Changing a minibinder at the edge of a CpXC domain

One glutamate sits in the middle of this site, on an exposed strand of the target, with a tyrosine, an arginine and a leucine from the binder gathered around it. The target is a CpXC domain-containing protein from the Bacteroidota/Chlorobiota group, and the binder is a 94-residue miniprotein. All the structures here are computed, and every shift in binding is a prediction, not a measurement.

Target sequence: MAINYLCPHCKGYISLNDAVVFSVKASGNKRGLISLKTELGNYAVDKNPEFDFHEGEELDFYCPICHTELASDVHGKLARIIMVDENKTEFDILFSRRAGQKSTYKIIGETMEIFGDDSAEYIDFINLSMNF

Starting binder: NNNSKSKFSRIVIIYDGKGGMEIRVYLKKGESAEKIVEKFRKVIKRLKKSKQFKKVKEVSLYVFANFPIDEKKLKKLKKELEKILKEELLKDLQ

Predicted complex (target, then binder):
Amino acid sequence: MAINYLCPHCKGYISLNDAVVFSVKASGNKRGLISLKTELGNYAVDKNPEFDFHEGEELDFYCPICHTELASDVHGKLARIIMVDENKTEFDILFSRRAGQKSTYKIIGETMEIFGDDSAEYIDFINLSMNF
Amino acid sequence: NNNSKSKFSRIVIIYDGKGGMEIRVYLKKGESAEKIVEKFRKVIKRLKKSKQFKKVKEVSLYVFANFPIDEKKLKKLKKELEKILKEELLKDLQ
Repeated sequence: MAINYLCPHCKGYISLNDAVVFSVKASGNKRGLISLKTELGNYAVDKNPEFDFHEGEELDFYCPICHTELASDVHGKLARIIMVDENKTEFDILFSRRAGQKSTYKIIGETMEIFGDDSAEYIDFINLSMNF
Repeated sequence: NNNSKSKFSRIVIIYDGKGGMEIRVYLKKGESAEKIVEKFRKVIKRLKKSKQFKKVKEVSLYVFANFPIDEKKLKKLKKELEKILKEELLKDLQ
């Protein structure tokens, strides 16, 4: 059984094995690739150590295939990608653009699953937005 | 567009990363208890099959209303949801 992550714009597969890959821009126009884990709630990050930025810094995430910014419509501090499970069910995955913040939101219809110790920051805002 | 206005209750599931799961049901004015129960059963069935649930050791349930509601009706609904939770999901934690 495979879980796939896709760019919401080009629908390209941005996951490979246990990694989801992003093109990222940090302050000072620094750029690099970041690999995050496909397992929700696992916040291990892999990147070139020379691609350095400060914890708490807000990063710009881009699709590594089509180069479109992965901004969410829900909140400007959250990025958005698509997760597809083995039954072809699509979920929106929102996560914080702030480096080191552990907050992830898995959304389908009127249901939301929430992960990460820092998730309280956006829970009420996302829940209210889903009600509007 | 998944962000369109909803006429129905919302269900929020929070994983604490330590085996805890919190389920919050946010009621919508005018939605019948039967519709809420039906939605809850469907969500529980999906959660039972998920990889995330396999790591869960403890579940809590909360029901919220941002509108005036008969307290006896609210208590009855919460007990019914707790019964479903115990019968359908919590047995897999044992």

That glutamate is the target's Glu113. The binder's first strand lies alongside it, with Ile11, Ile13 and Tyr15 making backbone hydrogen bonds to the target's Glu110, Met112 and Ile114. The starting design is the first running best.

Round 1 brings p.Lys5Arg + p.Ile11Val + p.Arg46Glu + p.Leu47Ile, and the variant is predicted to bind much worse. It cannot be placed reliably on the target. Arg46, in the binder's first helix, forms a salt bridge with the target's Glu113, so a glutamate there could turn attraction into repulsion, though the other changes may contribute.

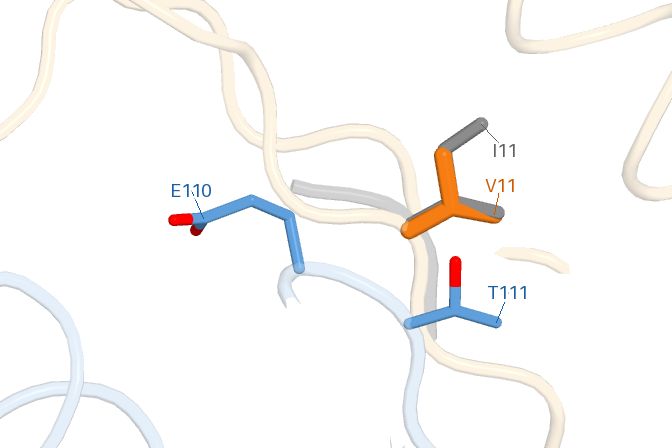
The p.Ile11Val change by the target's Glu110 and Thr111, with the old side chain gray, the new one orange and target residues blue. Only one of the repeated predictions is pictured each time, with dashes for its possible hydrogen bonds; the description keeps to bonds found in a majority of the models.

In round 2, p.Phe8Tyr + p.Arg10Met + p.Tyr15Phe + p.Lys55Ile is predicted to bind worse. The binder's Met10 lies against the target's Met130 and Asn131 without the arginine's hydrogen bonds to them. Phe15 lacks the hydroxyl that bonded to the target's Glu113, and Ile55 gives up a salt bridge to the target's Glu39. Tyr8 rests on the target's Glu110 as before. The combined loss of polar contacts is the likely cost.

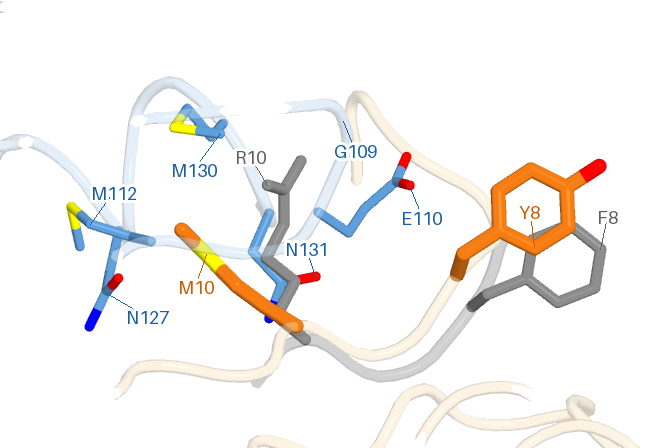
The p.Arg10Met and p.Phe8Tyr changes among the target's Glu110, Met112, Asn127, Met130 and Asn131.

Round 3 tries p.Tyr15Val alone, and predicted binding is far worse. No dependable pose remains. The binder's tyrosine hydrogen-bonds to the target's Glu113 and lays its ring against Phe115, and valine is presumably too short for either job, however well it suits a strand.

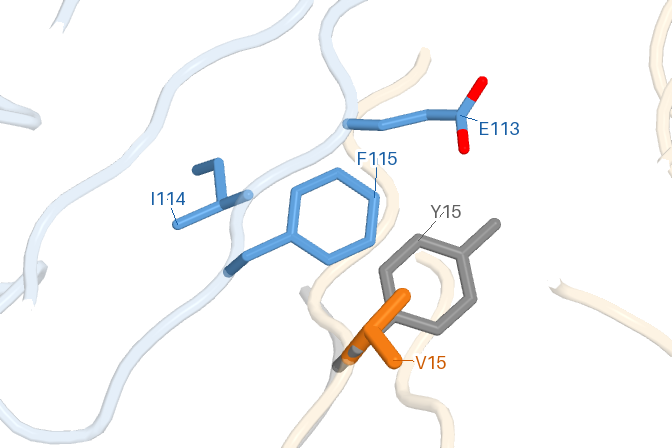
The p.Tyr15Val change beside the target's Glu113, Ile114 and Phe115.

With p.Phe8Tyr + p.Ile14Phe + p.Tyr15Glu + p.Arg46Leu, round 4 is predicted to bind much worse. The binder's position becomes uncertain. Both of its polar partners for the target's Glu113 are gone, one replaced by a like charge, and a bulkier ring replaces the Ile14 that touched the target's Ile114. Any of these could be responsible.

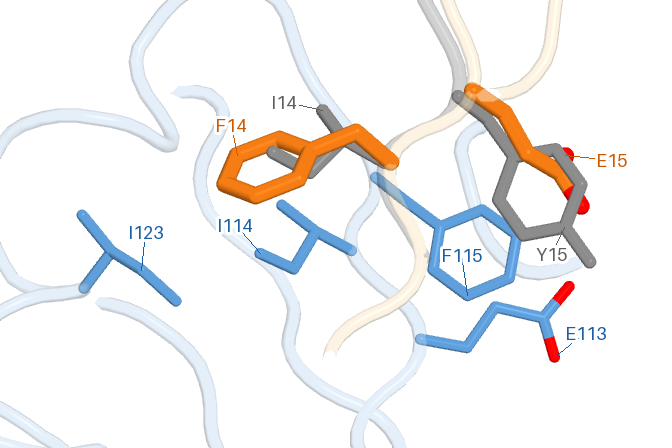
The p.Tyr15Glu and p.Ile14Phe changes near the target's Glu113, Ile114, Phe115 and Ile123.

Round 5 is p.Gln52Ile, which is predicted to bind far worse. Gln52, in the binder's second helix, rests on the target's Phe115, and the variant has no trustworthy pose. The target's Lys106 and Glu113 are close by, so a branched, nonpolar side chain may fit poorly among their charges.

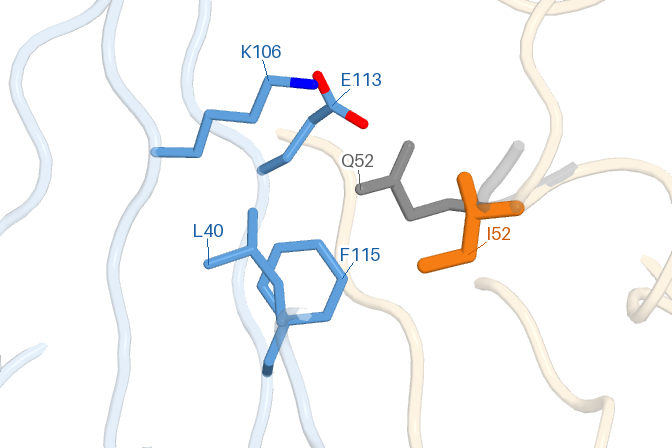
The p.Gln52Ile change, laid onto the earlier pose, with the target's Leu40, Lys106, Glu113 and Phe115.

Round 6 makes p.Val12Phe, and the design is predicted to bind better. On the binder's strand, valine reaches only the target's Met112 and Ile114. Phenylalanine keeps those contacts and extends to the target's helical Ile123 and Asn127, probably burying more hydrophobic surface. This becomes the running best, in which the binder's Arg10 now hydrogen-bonds to Asn127.

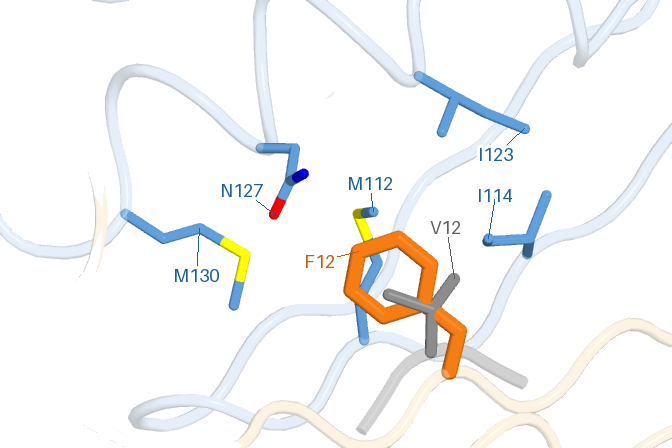
The p.Val12Phe change among the target's Met112, Ile114, Ile123, Asn127 and Met130.

For round 7, p.Lys5Leu + p.Arg10Ala + p.Ile11Thr + p.Phe12Arg, the prediction is much worse binding. The complex cannot be modelled with confidence. Arg12 would bring a charge into the largely nonpolar patch the binder's ring occupied, and Ala10 cannot reach out to hydrogen-bond with the target's Asn127, but neither is tested separately.

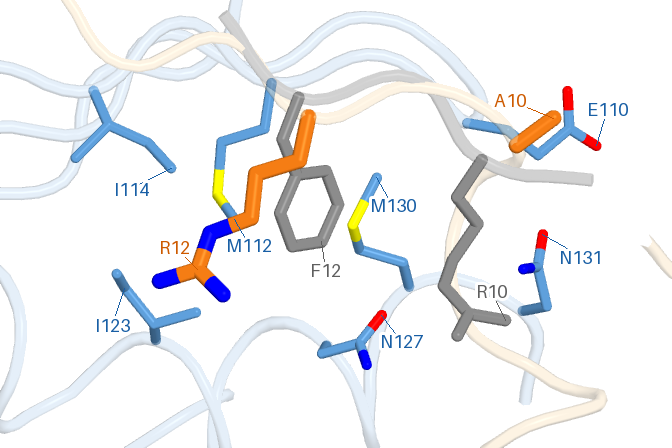
The p.Phe12Arg and p.Arg10Ala changes, laid onto the earlier pose, with the target's Glu110, Met112, Ile114 and Asn127.

Round 8, p.Ile13Leu + p.Leu47Met, is predicted to bind far worse. The binder's Leu13 keeps the strand pairing, but Met47 drifts off the target's Glu113, and Arg46 loses both its salt bridge to that residue and its contact with the target's Phe91. Even conservative swaps here seem able to unseat the binder's helix.

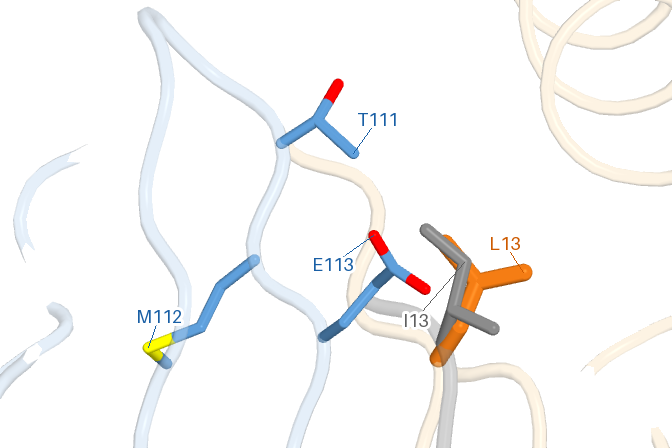
The p.Ile13Leu change opposite the target's Thr111, Met112 and Glu113.

In round 9, p.Arg10Asn leaves predicted binding about the same. The binder shifts, and residue 10 trades its hydrogen bond to the target's Asn127 for a backbone bond to Glu110. That glutamate loses the binder's Phe8 and gains a salt bridge from Lys28, but also has the binder's Glu31 nearby. Gains and losses appear to cancel, and the change is not kept.

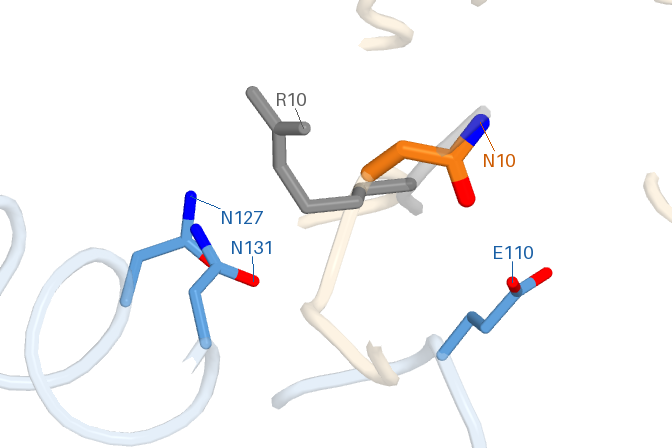
The p.Arg10Asn change with the target's Glu110, Asn127 and Asn131.

Round 10 combines p.Lys5Phe + p.Lys39Thr + p.Leu47Lys + p.Lys51Glu and is predicted to bind much worse. In a shifted pose, the binder's Phe5 finds the target's Val74 and Ile107, while Thr39 and Glu51 make no lasting contact. Lys47 pairs with the target's Glu113 but approaches its positive Lys106, and the binder's Arg46 loses Glu113 and Phe91. The new salt bridge may simply displace a better one.

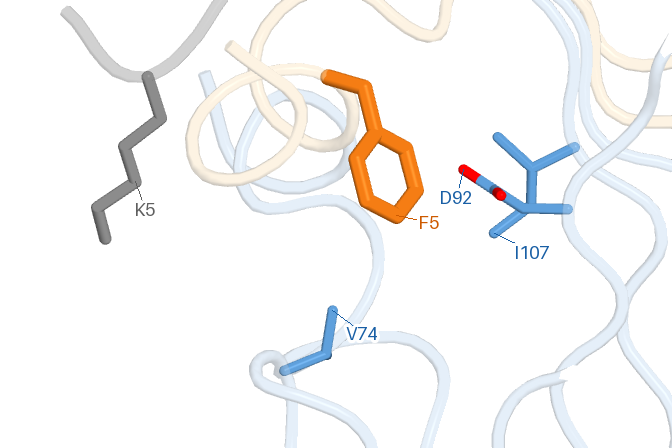
The p.Lys5Phe change by the target's Val74, Asp92 and Ile107, with the old binder laid onto the new pose.

With p.Arg10Gln + p.Ile44Ala in round 11, the design is predicted to bind better. The binder's Gln10 rests on the target's Met130, where the arginine met Glu110 and Asn127. Residue 44, in the binder's first helix, stays clear of the target before and after. The contacts do not explain the gain or assign it to either change, and both enter the running best.

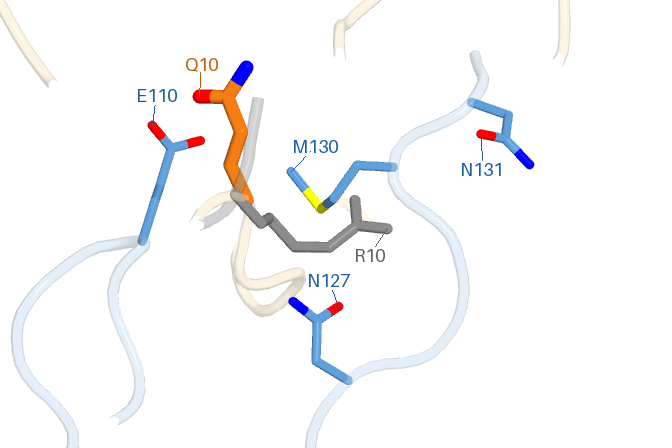
The p.Arg10Gln change among the target's Glu110, Asn127, Met130 and Asn131.

Round 12 pairs p.Phe8Arg + p.Phe12Val, with little difference in predicted binding. The binder's Val12 falls short of the target's Ile123 and Asn127, while Arg8 forms a salt bridge with the target's Glu110, which the loop's phenylalanine only grazed. The running best stands.

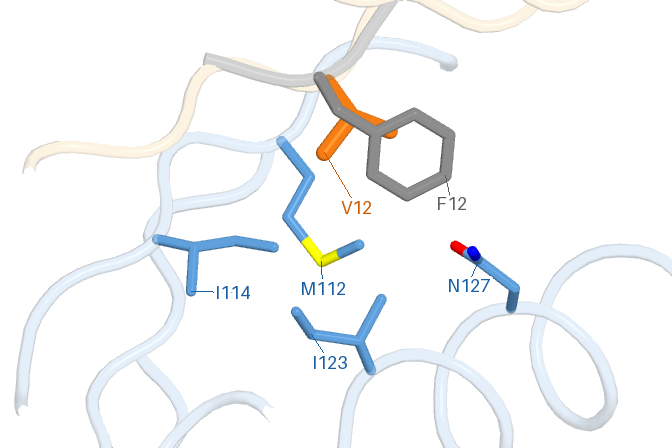
The p.Phe12Val change facing the target's Met112, Ile114, Ile123 and Asn127.

Round 13 takes p.Phe12Val by itself, and this is predicted to bind far worse. The binder slides, leaving Val12 against the target's Phe115, away from Met112 and Ile114. The ring appears to anchor this design, and the comparison suggests that the binder's Arg8 made up for its absence in round 12.

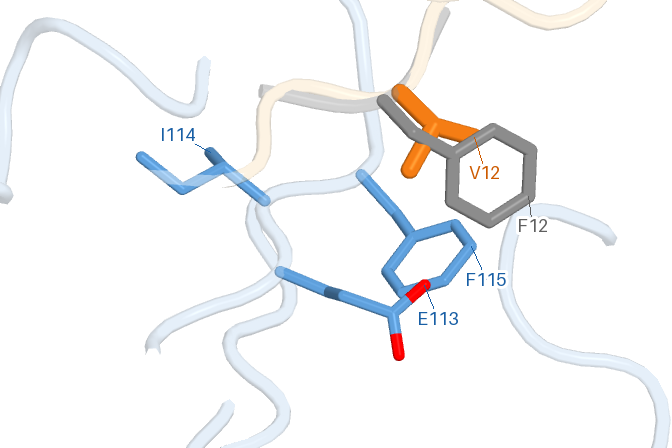
The p.Phe12Val change by the target's Glu113, Ile114 and Phe115, with the old binder laid onto the new pose.

After p.Val43Thr in round 14, predicted binding is essentially unchanged. Valine in the binder's first helix leans on the target's Thr111, and the similarly shaped threonine only brushes it. This contact seems to matter little, and valine stays.

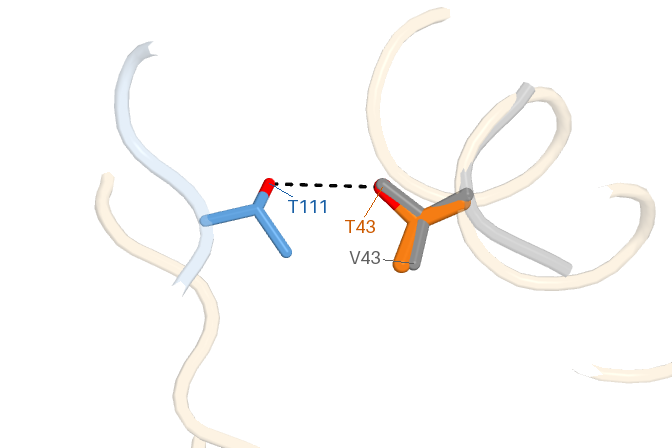
The p.Val43Thr change next to the target's Thr111.

Round 15, p.Phe8Tyr + p.Leu47Pro, is predicted to bind much worse. The binder's Tyr8 sits more closely on the target's Glu110, but Pro47 hardly reaches Glu113, and the binder's Lys55 loses its salt bridge to the target's Glu39. Proline within a helix is the likelier culprit, since it disrupts backbone hydrogen bonding, though it is not isolated.

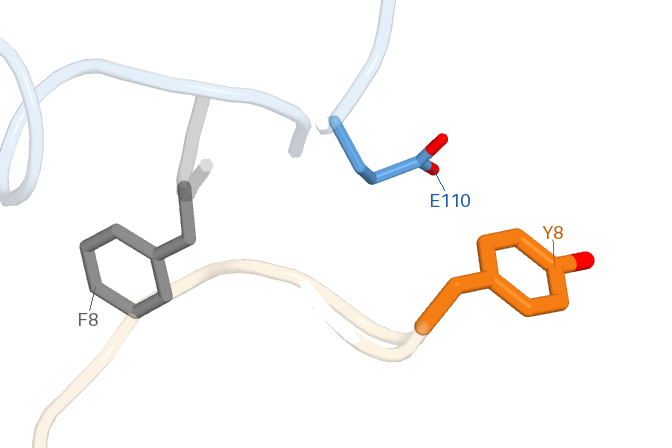
The p.Phe8Tyr change by the target's Glu110, with the old binder laid onto the new pose.

Round 16 tries p.Phe8Trp, and the variant is predicted to bind about as well as the running best. The larger ring only skims the target's Glu110 and Met130, so extra bulk on this binder loop seems to bury little. It is not carried forward.

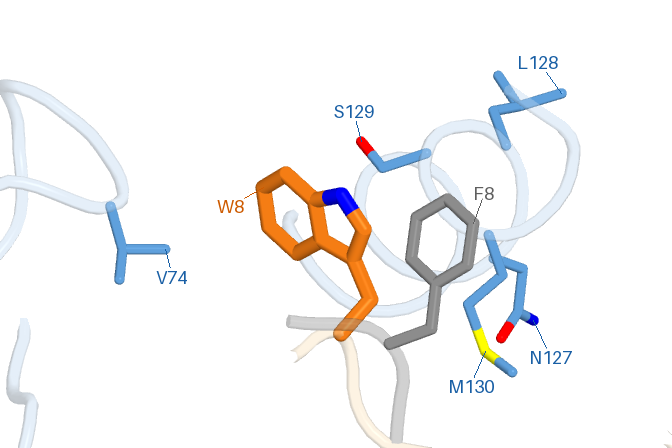
The p.Phe8Trp change near the target's Val74, Asn127, Leu128, Ser129 and Met130.

In round 17, p.Ser9Thr + p.Lys39Phe + p.Lys51Pro + p.Gln52Glu is predicted to bind better. The binder's Glu52 keeps the contact with the target's Phe115, adds Leu40 and forms a salt bridge with Lys106, despite the like charge of nearby Glu113. The binder's Phe39 lies against the target's Glu110, replacing a salt bridge. Thr9 still grazes that glutamate, and Pro51 still touches the target's Ile3. Glu52 offers an appealing explanation, but the credit belongs to the set, which is kept.

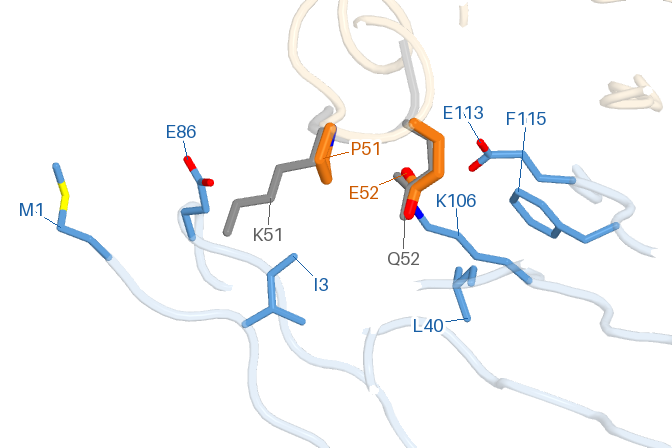
The p.Gln52Glu and p.Lys51Pro changes with the target's Ile3, Leu40, Lys106, Glu113 and Phe115.

That design is the best overall. It carries p.Ser9Thr + p.Arg10Gln + p.Val12Phe + p.Lys39Phe + p.Ile44Ala + p.Lys51Pro + p.Gln52Glu and is predicted to bind far better than the start, with a confidently modelled interface.

Final binder: NNNSKSKFTQIFIIYDGKGGMEIRVYLKKGESAEKIVEFFRKVAKRLKKSPEFKKVKEVSLYVFANFPIDEKKLKKLKKELEKILKEELLKDLQ

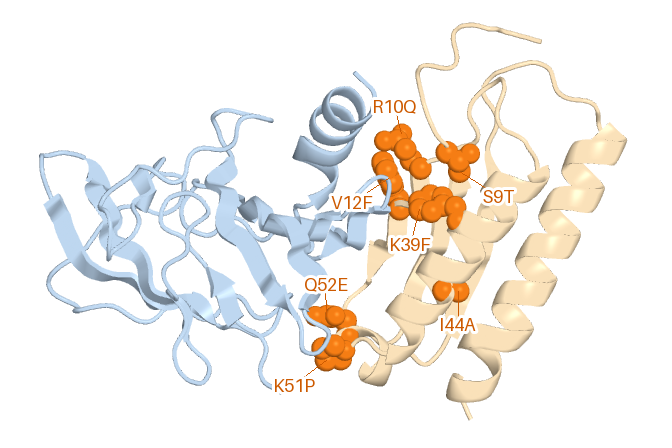
The final complex, with the target pale blue, the binder pale orange and side chains that differ from the start as orange spheres.

For this target, the predictions favor a binder strand that pairs through residues 11, 13 and 15 with the target's edge from Glu110 to Ile114. Binder position 12 wants a large hydrophobic ring spanning the target's Met112, Ile114 and Ile123. The target's Glu113 is best served by the binder's Tyr15 and Arg46, with Ile13 and Leu47 packed alongside. The best model also has the binder's Gln10 hydrogen-bonded to the target's Asn127, Glu52 paired with the target's Lys106, and Lys55 with the target's Glu39. Binder positions 8 and 43 look more forgiving. The predictions argue against valine at binder position 15, isoleucine at 52 and shrinking 12 without compensation, and, less certainly because they came in combinations, against a charge at 12 or replacing Arg46 or Leu47.